# Antibody Fv variants against an HdeA/HdeB family protein from Stappia

Target, an HdeA/HdeB family protein from Stappia: MICRTMIAAATGLVLSASSLLAMPDASTMKRLETVAFYIGAIDHCRIDVETDRLEAYFLKYDALEPVTWGAVERAMSQGAFIRHQPGSSHCGLVERIMRAEGIID

Starting heavy (HC) and light (LC) chains, each numbered sequentially: VH: EVQLVESGAEVKKPGSSVKVSCKASGGTISPLTVSWVRQAPGQGLEWMGRIVVIIGITRYAQKFQGRVTITADESTSTAYMELSSLRSEDTAVYYCARRSSHTMSGFPVYWGQGTTVTVSS VL: QSALTQPASVSGSLGQSVTISCTGTSSEIGGRRRISWYQQHPGKAPNLMIYDSNRASGVSNRFSGSKSGNTASLTISGLQAEDEADYYCSSDLFLSAEVFGGGTKLTVL

Modelled complex:
């Protein structure tokens, strides 16, 4: 059996700052997923949200990055799945969370 | 695989409105982002707007702000684009295009077959 | 509204390679904006070919996409007659406005 000699290159891989994706820690991801769940309810709760303000929120938390988007989108889909009536206690909570996160006034 | 079927060709007079439909078949529109893109004869593609169906949020190109309304009806799996105050320069083929919102990238993108709208007096 | 800059036309001989450029400002094409390339034959709807550096399902490996700075590039190798079409780039981000290029007519000689 022929032994294969591996030559290990001692060259370090230099990664630029642009090659390192923003990777939120576990607590930031949990907060973002929780808020995204309530964002999923804004339509059926009839909460009026300006598109630019919601986009700014997602950019602030890097929610549109590939490493985070899947979890955010799934959370929004889950929050949209069970439809609540406008004026319900759930939609009241959604509104309070949107206000607390600065998504609405 | 969700396919998009658009409504038929329309002939309109200046000053009127048109509402083009885009029906999803083989699935629902709720996990979709639906864009509307038009193409005047011999011209390039021009983005008009988009709806993120899950959250009902729209974005319109500034050129069409105030004239375009994009909606979705989940019960019929249909998205709509309404363009008001039509002019002759609105003569174009109107496409709907969708992205899947349940994938990390929102791809792939699939297009409807196009709806010809002709605006003439 | 803004548009990405593409050359109006590009030509190449059968079997050769061509590259189509797509350039904008950082706000139009930079950062995390997703870049797509569409092929359109006369009388047909556009068809997705490339999204970022990935080929759409069923697209030949002769097609490749890349981006450096604020310029995206579509490269088509081994040109074939059916590659003669119009090509559009677009830049998109979830809630942002989508920006299309002006289109490039590819002629295969």
């Amino acid at each position: 059996m022929i032994c294969r000699t591996m030559i290990a290159a001692a060259t370090g891989l230099v990664l630029s700052a642009s090659s390192l994706l923003a990777m939120p820690d576990a607590s930031t991801m949990k907060r973002l997923e929780t808020v995204a769940f309530y964002i999923g309810a804004i339509d059926h709760c009839r909460i009026d949200v300006e598109t630019d303000r919601l986009e700014a929120y997602f950019l602030k938390y890097d929610a549109l990055e590939p490493v985070t988007w899947g979890a955010v989108e799934r959370a929004m889909s889950q929050g949209a799945f069970i439809r609540h009536q406008p004026g319900s206690s759930h939609c009241g909570l959604v509104e309070r969370i949107m206000r607390a996160e600065g998504i609405i006034d | 695989e969700v396919q998009l079927v658009e409504s038929g060709a329309e002939v309109k007079k200046p000053g009127s409105s048109v509402k083009v439909s885009c029906k999803a078949s083989g699935g629902t529109i709720s996990p979709l982002t639906v864009s509307w893109v038009r193409q005047a004869p011999g011209q390039g593609l021009e983005w008009m707007g988009r709806i993120v169906v899950i959250i009902g949020i729209t974005r319109y190109a500034q050129k069409f702000q105030g004239r375009v309304t994009i909606t979705a009806d989940e019960s019929t799996s249909t998205a709509y684009m309404e363009l008001s105050s039509l002019r002759s320069e609105d003569t174009a083929v109107y496409y709907c295009a969708r992205r899947s919102s349940h994938t990390m990238s929102g791809f792939p993108v699939y297009w409807g077959q196009g709806t010809t709208v002709t605006v003439s007096s | 509204q803004s548009a990405l800059t593409q050359p109006a036309s590009v030509s190449g001989s059968l079997g050769q390679s061509v590259t189509i450029s797509c350039t904008g400002t950082s706000s139009e094409i930079g950062g995390r904006r997703r870049i797509s390339w569409y092929q359109q034959h006369p009388g047909k709807a556009p068809n997705l070919m490339i999204y970022d550096s990935n080929r759409a399902s069923g697209v030949s490996n002769r097609f490749s996409g890349s981006k450096s700075g604020n310029t995206a590039s579509l490269t088509i190798s081994g040109l074939q007659a059916e590659d003669e079409a119009d090509y559009y780039c677009s830049s998109d981000l979830f809630l942002s406005a989508e920006v299309f290029g002006g289109g490039t007519k590819l002629t295969v000689l």

All structures and binding outcomes here are computed, and none is measured.

## 1. HC R59→E

HC R59, in CDR-H2, forms salt bridges with target D52 and E55. The edit is predicted to weaken affinity greatly relative to the starting design. No reliable pose emerges, but glutamate would forfeit both bridges and probably repel the two carboxylates. Arginine stays.

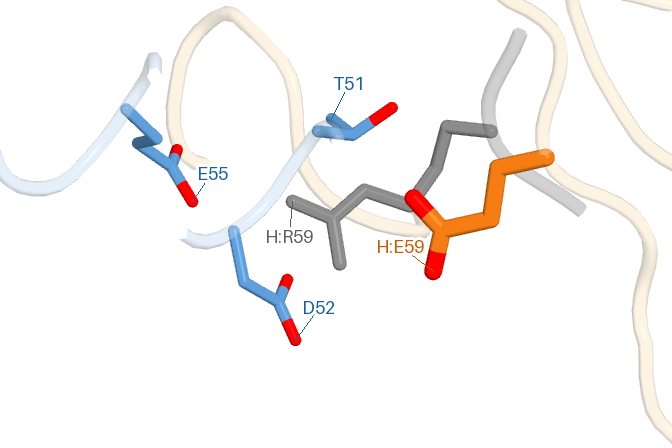
HC R59→E beside target T51, D52 and E55, with the old side chain gray, the new one orange and target residues blue. Dashes in these pictures mark polar contacts in a single prediction; the text goes by what most predictions agree on, which may be fewer bonds.

## 2. HC G56→D

HC G56, in CDR-H2, only grazes target D43. The computed effect of aspartate on binding is strongly detrimental. Its contacts are uncertain, though repulsion from target D43 is a likely cause. The edit is dropped.

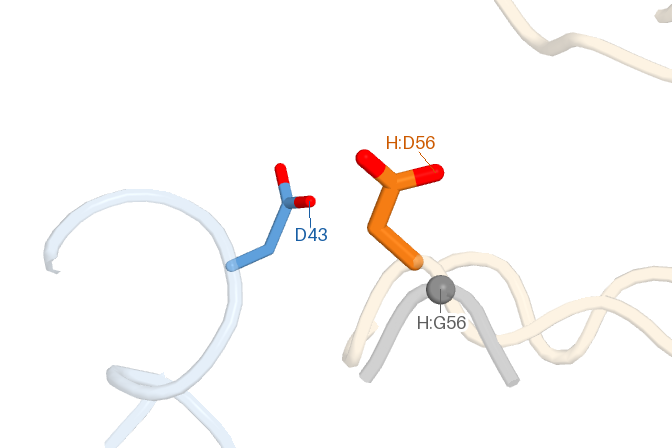
HC G56→D beside target D43.

## 3. HC I57→T

HC I57, in CDR-H2, rests against target I42 and T51. According to the model, threonine likely diminishes binding. The candidate cannot be placed with confidence; a smaller, more polar side chain may cover this patch poorly. The starting design remains the best design so far.

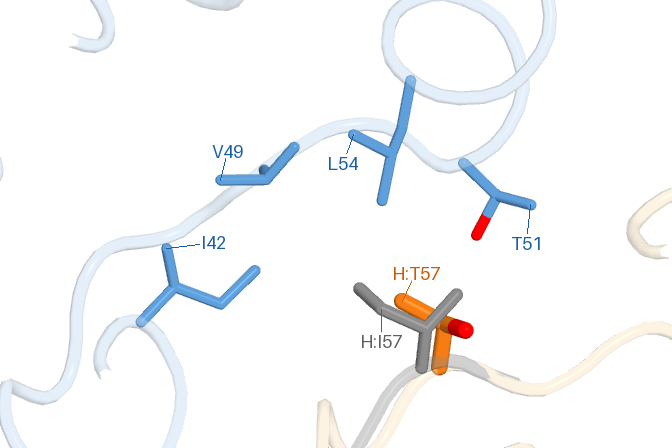
HC I57→T with target I42, V49, T51 and L54.

## 4. LC L93→R

LC L93, in CDR-L3, contacts target L64. Should the binder carry arginine here, its affinity is expected to rise. LC R93 keeps that contact, reaches target L59 and forms a salt bridge with target E55. Its long aliphatic stem and positive tip probably suit this mixed hydrophobic and acidic surface, outweighing contacts lost at HC I54 and LC S96. The edit is carried forward.

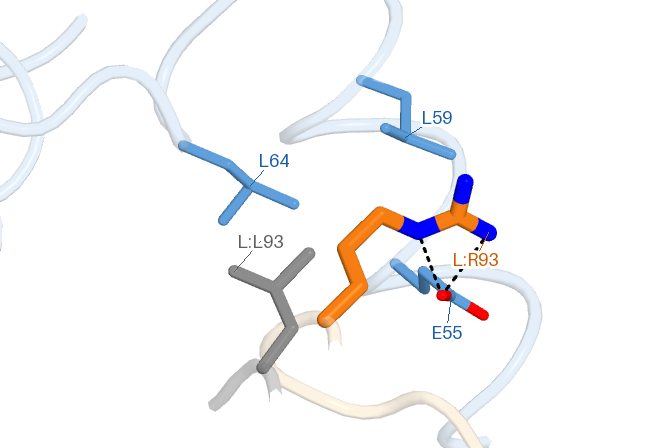
LC L93→R with target E55, L59 and L64.

## 5. HC G56→N/S105→P

HC G56 lies at the edge of target D43, while HC S105, in CDR-H3, has no stable target contact. Introduced into the best design so far, the pair produces a predicted gain in binding.

HC N56 lies against target D43 and hydrogen-bonds to it, and HC P105 meets target L64 and W69. The backbones of LC L95 and S96 gain hydrogen bonds to target E55, while several CDR-H2 contacts lapse. Unlike aspartate, asparagine can donate a hydrogen bond to a carboxylate, and proline adds nonpolar surface. Either may account for the gain, and both are kept.

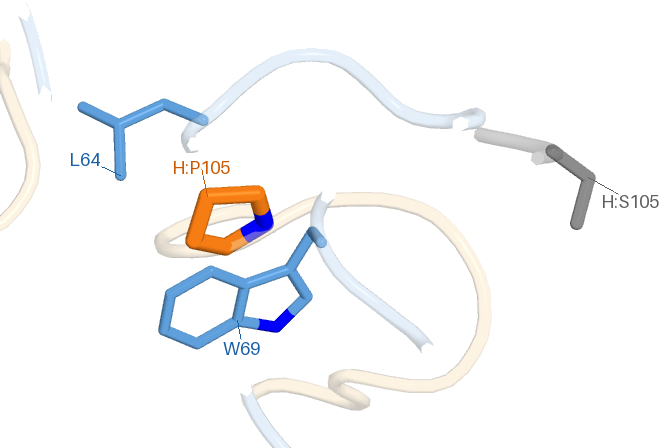
HC S105→P with target L64 and W69, the old binder superposed on the new pose.

## 6. HC I54→R/I57→A

In CDR-H2, HC I54 touches target S77 and HC I57 touches target T51. With both edits in place, the binder is predicted to bind far worse. No dependable pose results. Adding a charge at one nonpolar contact and shortening another could each be costly, and their effects cannot be separated. Neither is kept.

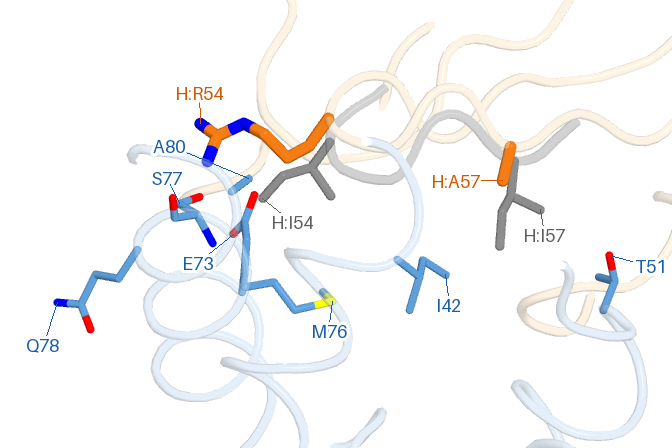
HC I54→R/I57→A superposed on the earlier design's pose, near target I42, T51, M76 and S77.

## 7. HC I54→L

HC I54, which contacts target S77, now changes alone. Leucine leaves predicted affinity about as it is. It reaches target M76, S77 and A80, but the broader contact brings no evident benefit, suggesting that either aliphatic isomer serves on this helix. Isoleucine stays.

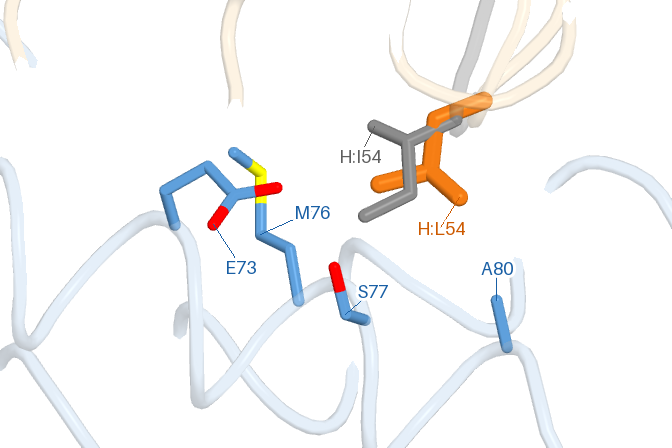
HC I54→L with target E73, M76, S77 and A80.

## 8. HC S30→N/P31→R/H102→G

HC S30 and P31, in CDR-H1, make no lasting target contact, and HC H102, in CDR-H3, only brushes target E73. The modelled effect of the three edits on binding is favorable.

HC R31 leans on target S77 and hydrogen-bonds to it, the HC G102 backbone bonds to target E73, and HC N30 remains unengaged. HC T103 gains a backbone hydrogen bond to target W69, while HC I54 leaves target S77. Removing the histidine ring may let the loop approach the helix, although no edit is tested alone. All three are carried forward.

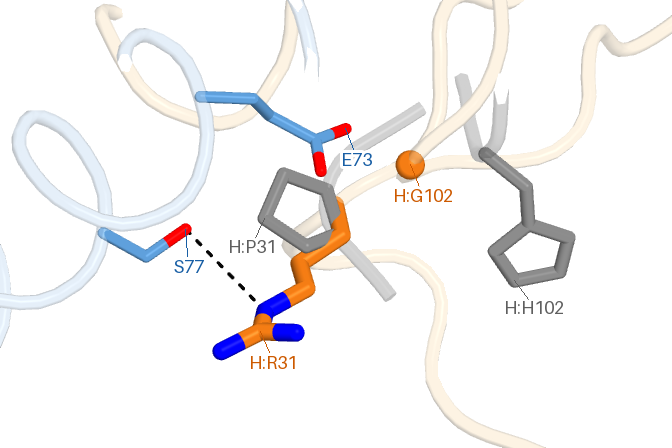
HC P31→R/H102→G with target E73 and S77.

## 9. HC R99→S

HC R99, in CDR-H3, has no consistent contact with the target. From what the model says, serine likely enhances binding. It makes no steady contact either, and HC T103, HC M104 and LC L95 each lose one, so the contacts do not explain the gain. The edit is kept.

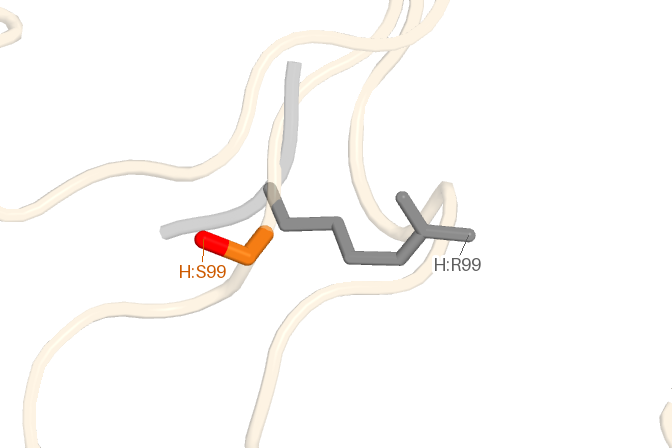
HC R99→S, with no target residue near enough to be drawn.

## 10. HC I54→P

In the best design so far, HC I54 sits against target M76. Should the binder carry proline here, its affinity is expected to fall. HC P54 only skims target G40 and A80, although HC I55 gains contact with that glycine. Loss of the methionine contact, or proline's constraint on the loop, may be responsible. The edit is dropped.

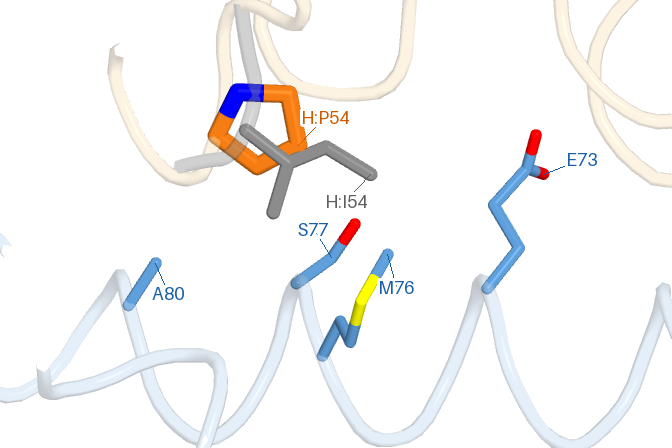
HC I54→P with target E73, M76, S77 and A80.

## 11. HC I54→V

This edit shortens HC I54, the partner of target M76, by one carbon. Introduced into the best design so far, it produces essentially no change in predicted binding. Valine still meets target M76, so a smaller branched hydrophobic residue appears sufficient. Isoleucine is retained.

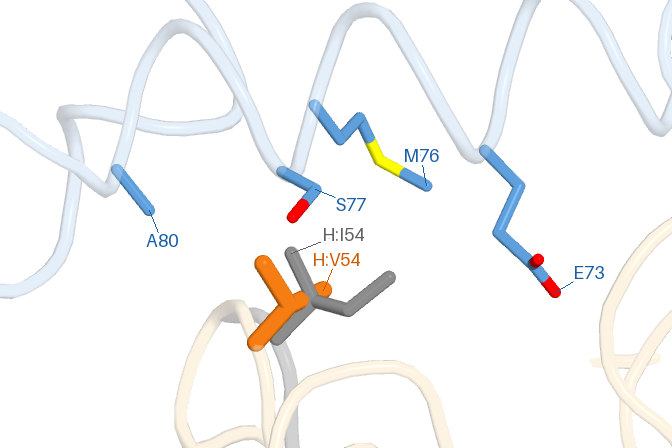
HC I54→V with target E73, M76, S77 and A80.

## 12. HC I57→L

HC I57 contacts target T51. With leucine in place, the modelled binder plausibly binds about the same. HC L57 preserves that contact, probably because its size and hydrophobicity are similar. A few contacts shift elsewhere without evident net cost. The edit is not adopted.

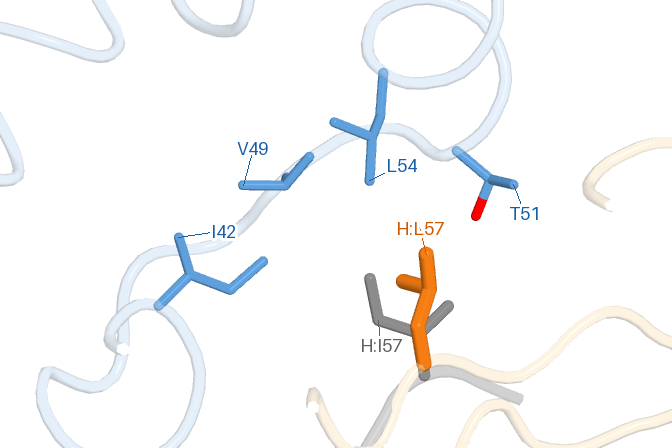
HC I57→L with target I42, V49, T51 and L54.

## 13. LC L95→I

LC L95, in CDR-L3, lies against target L54 and E55, with a backbone hydrogen bond to the latter. Isoleucine leaves computed affinity roughly unchanged. It keeps the backbone bond and contacts target T51 and L54, apparently an even exchange. Leucine stays.

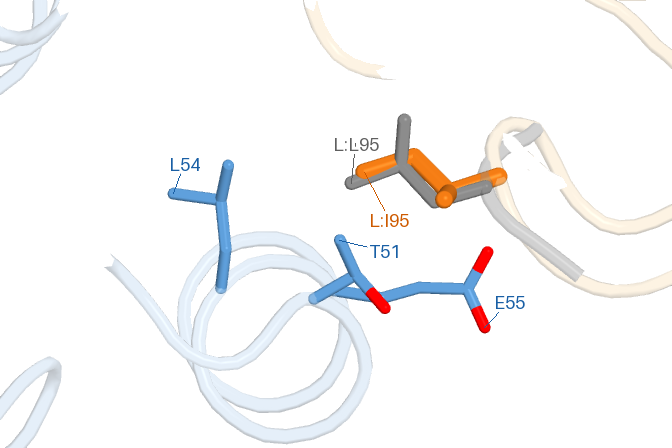
LC L95→I with target T51, L54 and E55.

## 14. HC I54→T/I57→L

HC I54 and I57 contact target M76 and T51, respectively. The predicted effect of the pair on binding is detrimental. Both contacts persist, while LC R32 trades its hold on target L59 for a salt bridge with target E65.

Because HC I57→L alone is about neutral, threonine is the likelier cause. It resembles the tolerated valine in shape, but its hydroxyl may suit the nonpolar methionine poorly. Neither edit is kept.

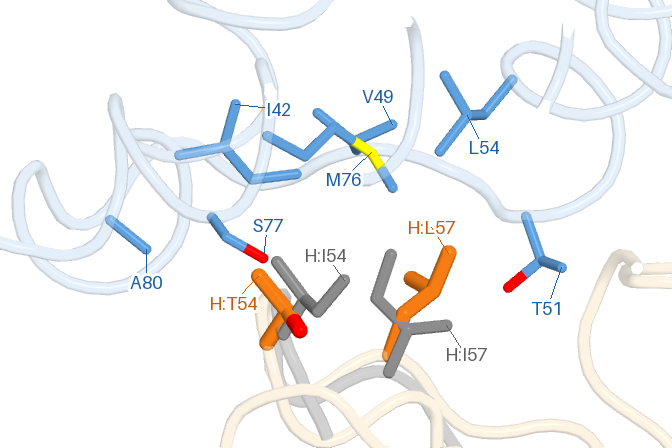
HC I54→T/I57→L near target I42, T51, M76 and S77.

## 15. LC F94→I/L95→K

In CDR-L3, LC F94 nestles against target F58, L64 and W69, and LC L95 contacts target L54 and E55. The model indicates that the pair likely diminishes binding sharply. The pose is unresolved. Losing the aromatic ring and placing a charge beside target L54 could both contribute. Both edits are dropped.

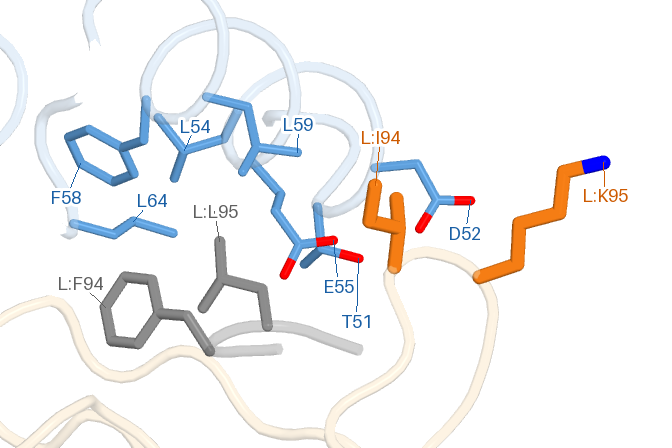
LC F94→I/L95→K superposed on the earlier design's pose, near target L54, E55, F58 and L64.

## 16. LC F94→T

LC F94, which spans target F58, L64 and W69, now changes alone. Should the binder carry threonine here, its predicted affinity will fall. LC T94 reaches only target W69, and HC S101 and G102 lose their hydrogen bonds to target E73. A small polar residue probably cannot cover this hydrophobic cluster. Phenylalanine stays.

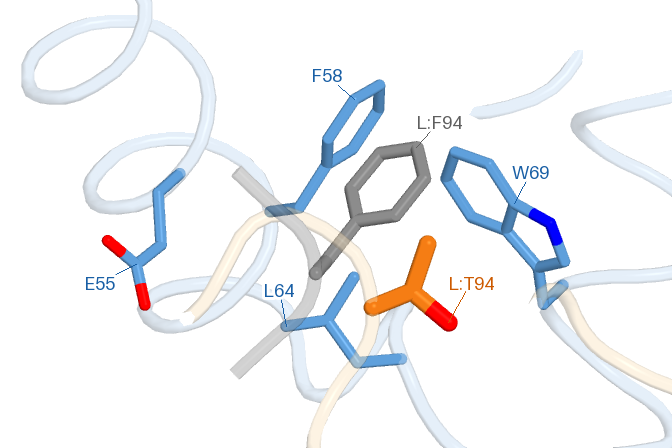
LC F94→T with target E55, F58, L64 and W69.

## Overall design and target preferences

The best design overall is candidate 9, which combines HC S30→N/P31→R/G56→N/R99→S/H102→G/S105→P with LC L93→R. It has a confidently modelled interface and is predicted to bind far better than the starting design.

Its sequence: VH: EVQLVESGAEVKKPGSSVKVSCKASGGTINRLTVSWVRQAPGQGLEWMGRIVVIINITRYAQKFQGRVTITADESTSTAYMELSSLRSEDTAVYYCARSSSGTMPGFPVYWGQGTTVTVSS VL: QSALTQPASVSGSLGQSVTISCTGTSSEIGGRRRISWYQQHPGKAPNLMIYDSNRASGVSNRFSGSKSGNTASLTISGLQAEDEADYYCSSDRFLSAEVFGGGTKLTVL

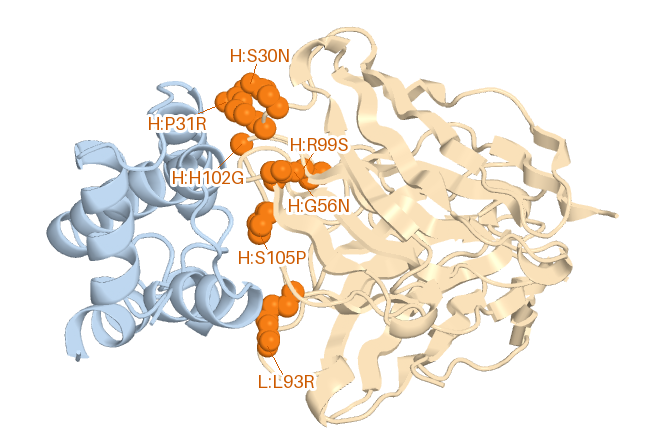
The whole final complex, with the target pale blue, the binder pale orange and side chains that differ from the start as orange spheres.

The predictions favor positive charges and hydrogen-bond donors opposite the target's acidic residues. Arginines at HC 59 and LC 93 pair with target D52 and E55, respectively, and LC L95 and S96 add hydrogen bonds to the latter. Asparagine at HC 56 for target D43, glycine at HC 102 for target E73 and arginine at HC 31 for target S77 also appear suitable, though each is supported only as part of a group. Serine is favored over arginine at HC 99 for reasons the contacts leave open.

For the nonpolar contacts, the predictions favor phenylalanine at LC 94 against target F58, L64 and W69, possibly helped by proline at HC 105. Branched aliphatic residues suit HC 54, HC 57 and LC 95, where exact shape seems to matter less. The predictions argue against acidic residues at HC 56 or 59, proline and probably threonine at HC 54, and threonine at HC 57 or LC 94.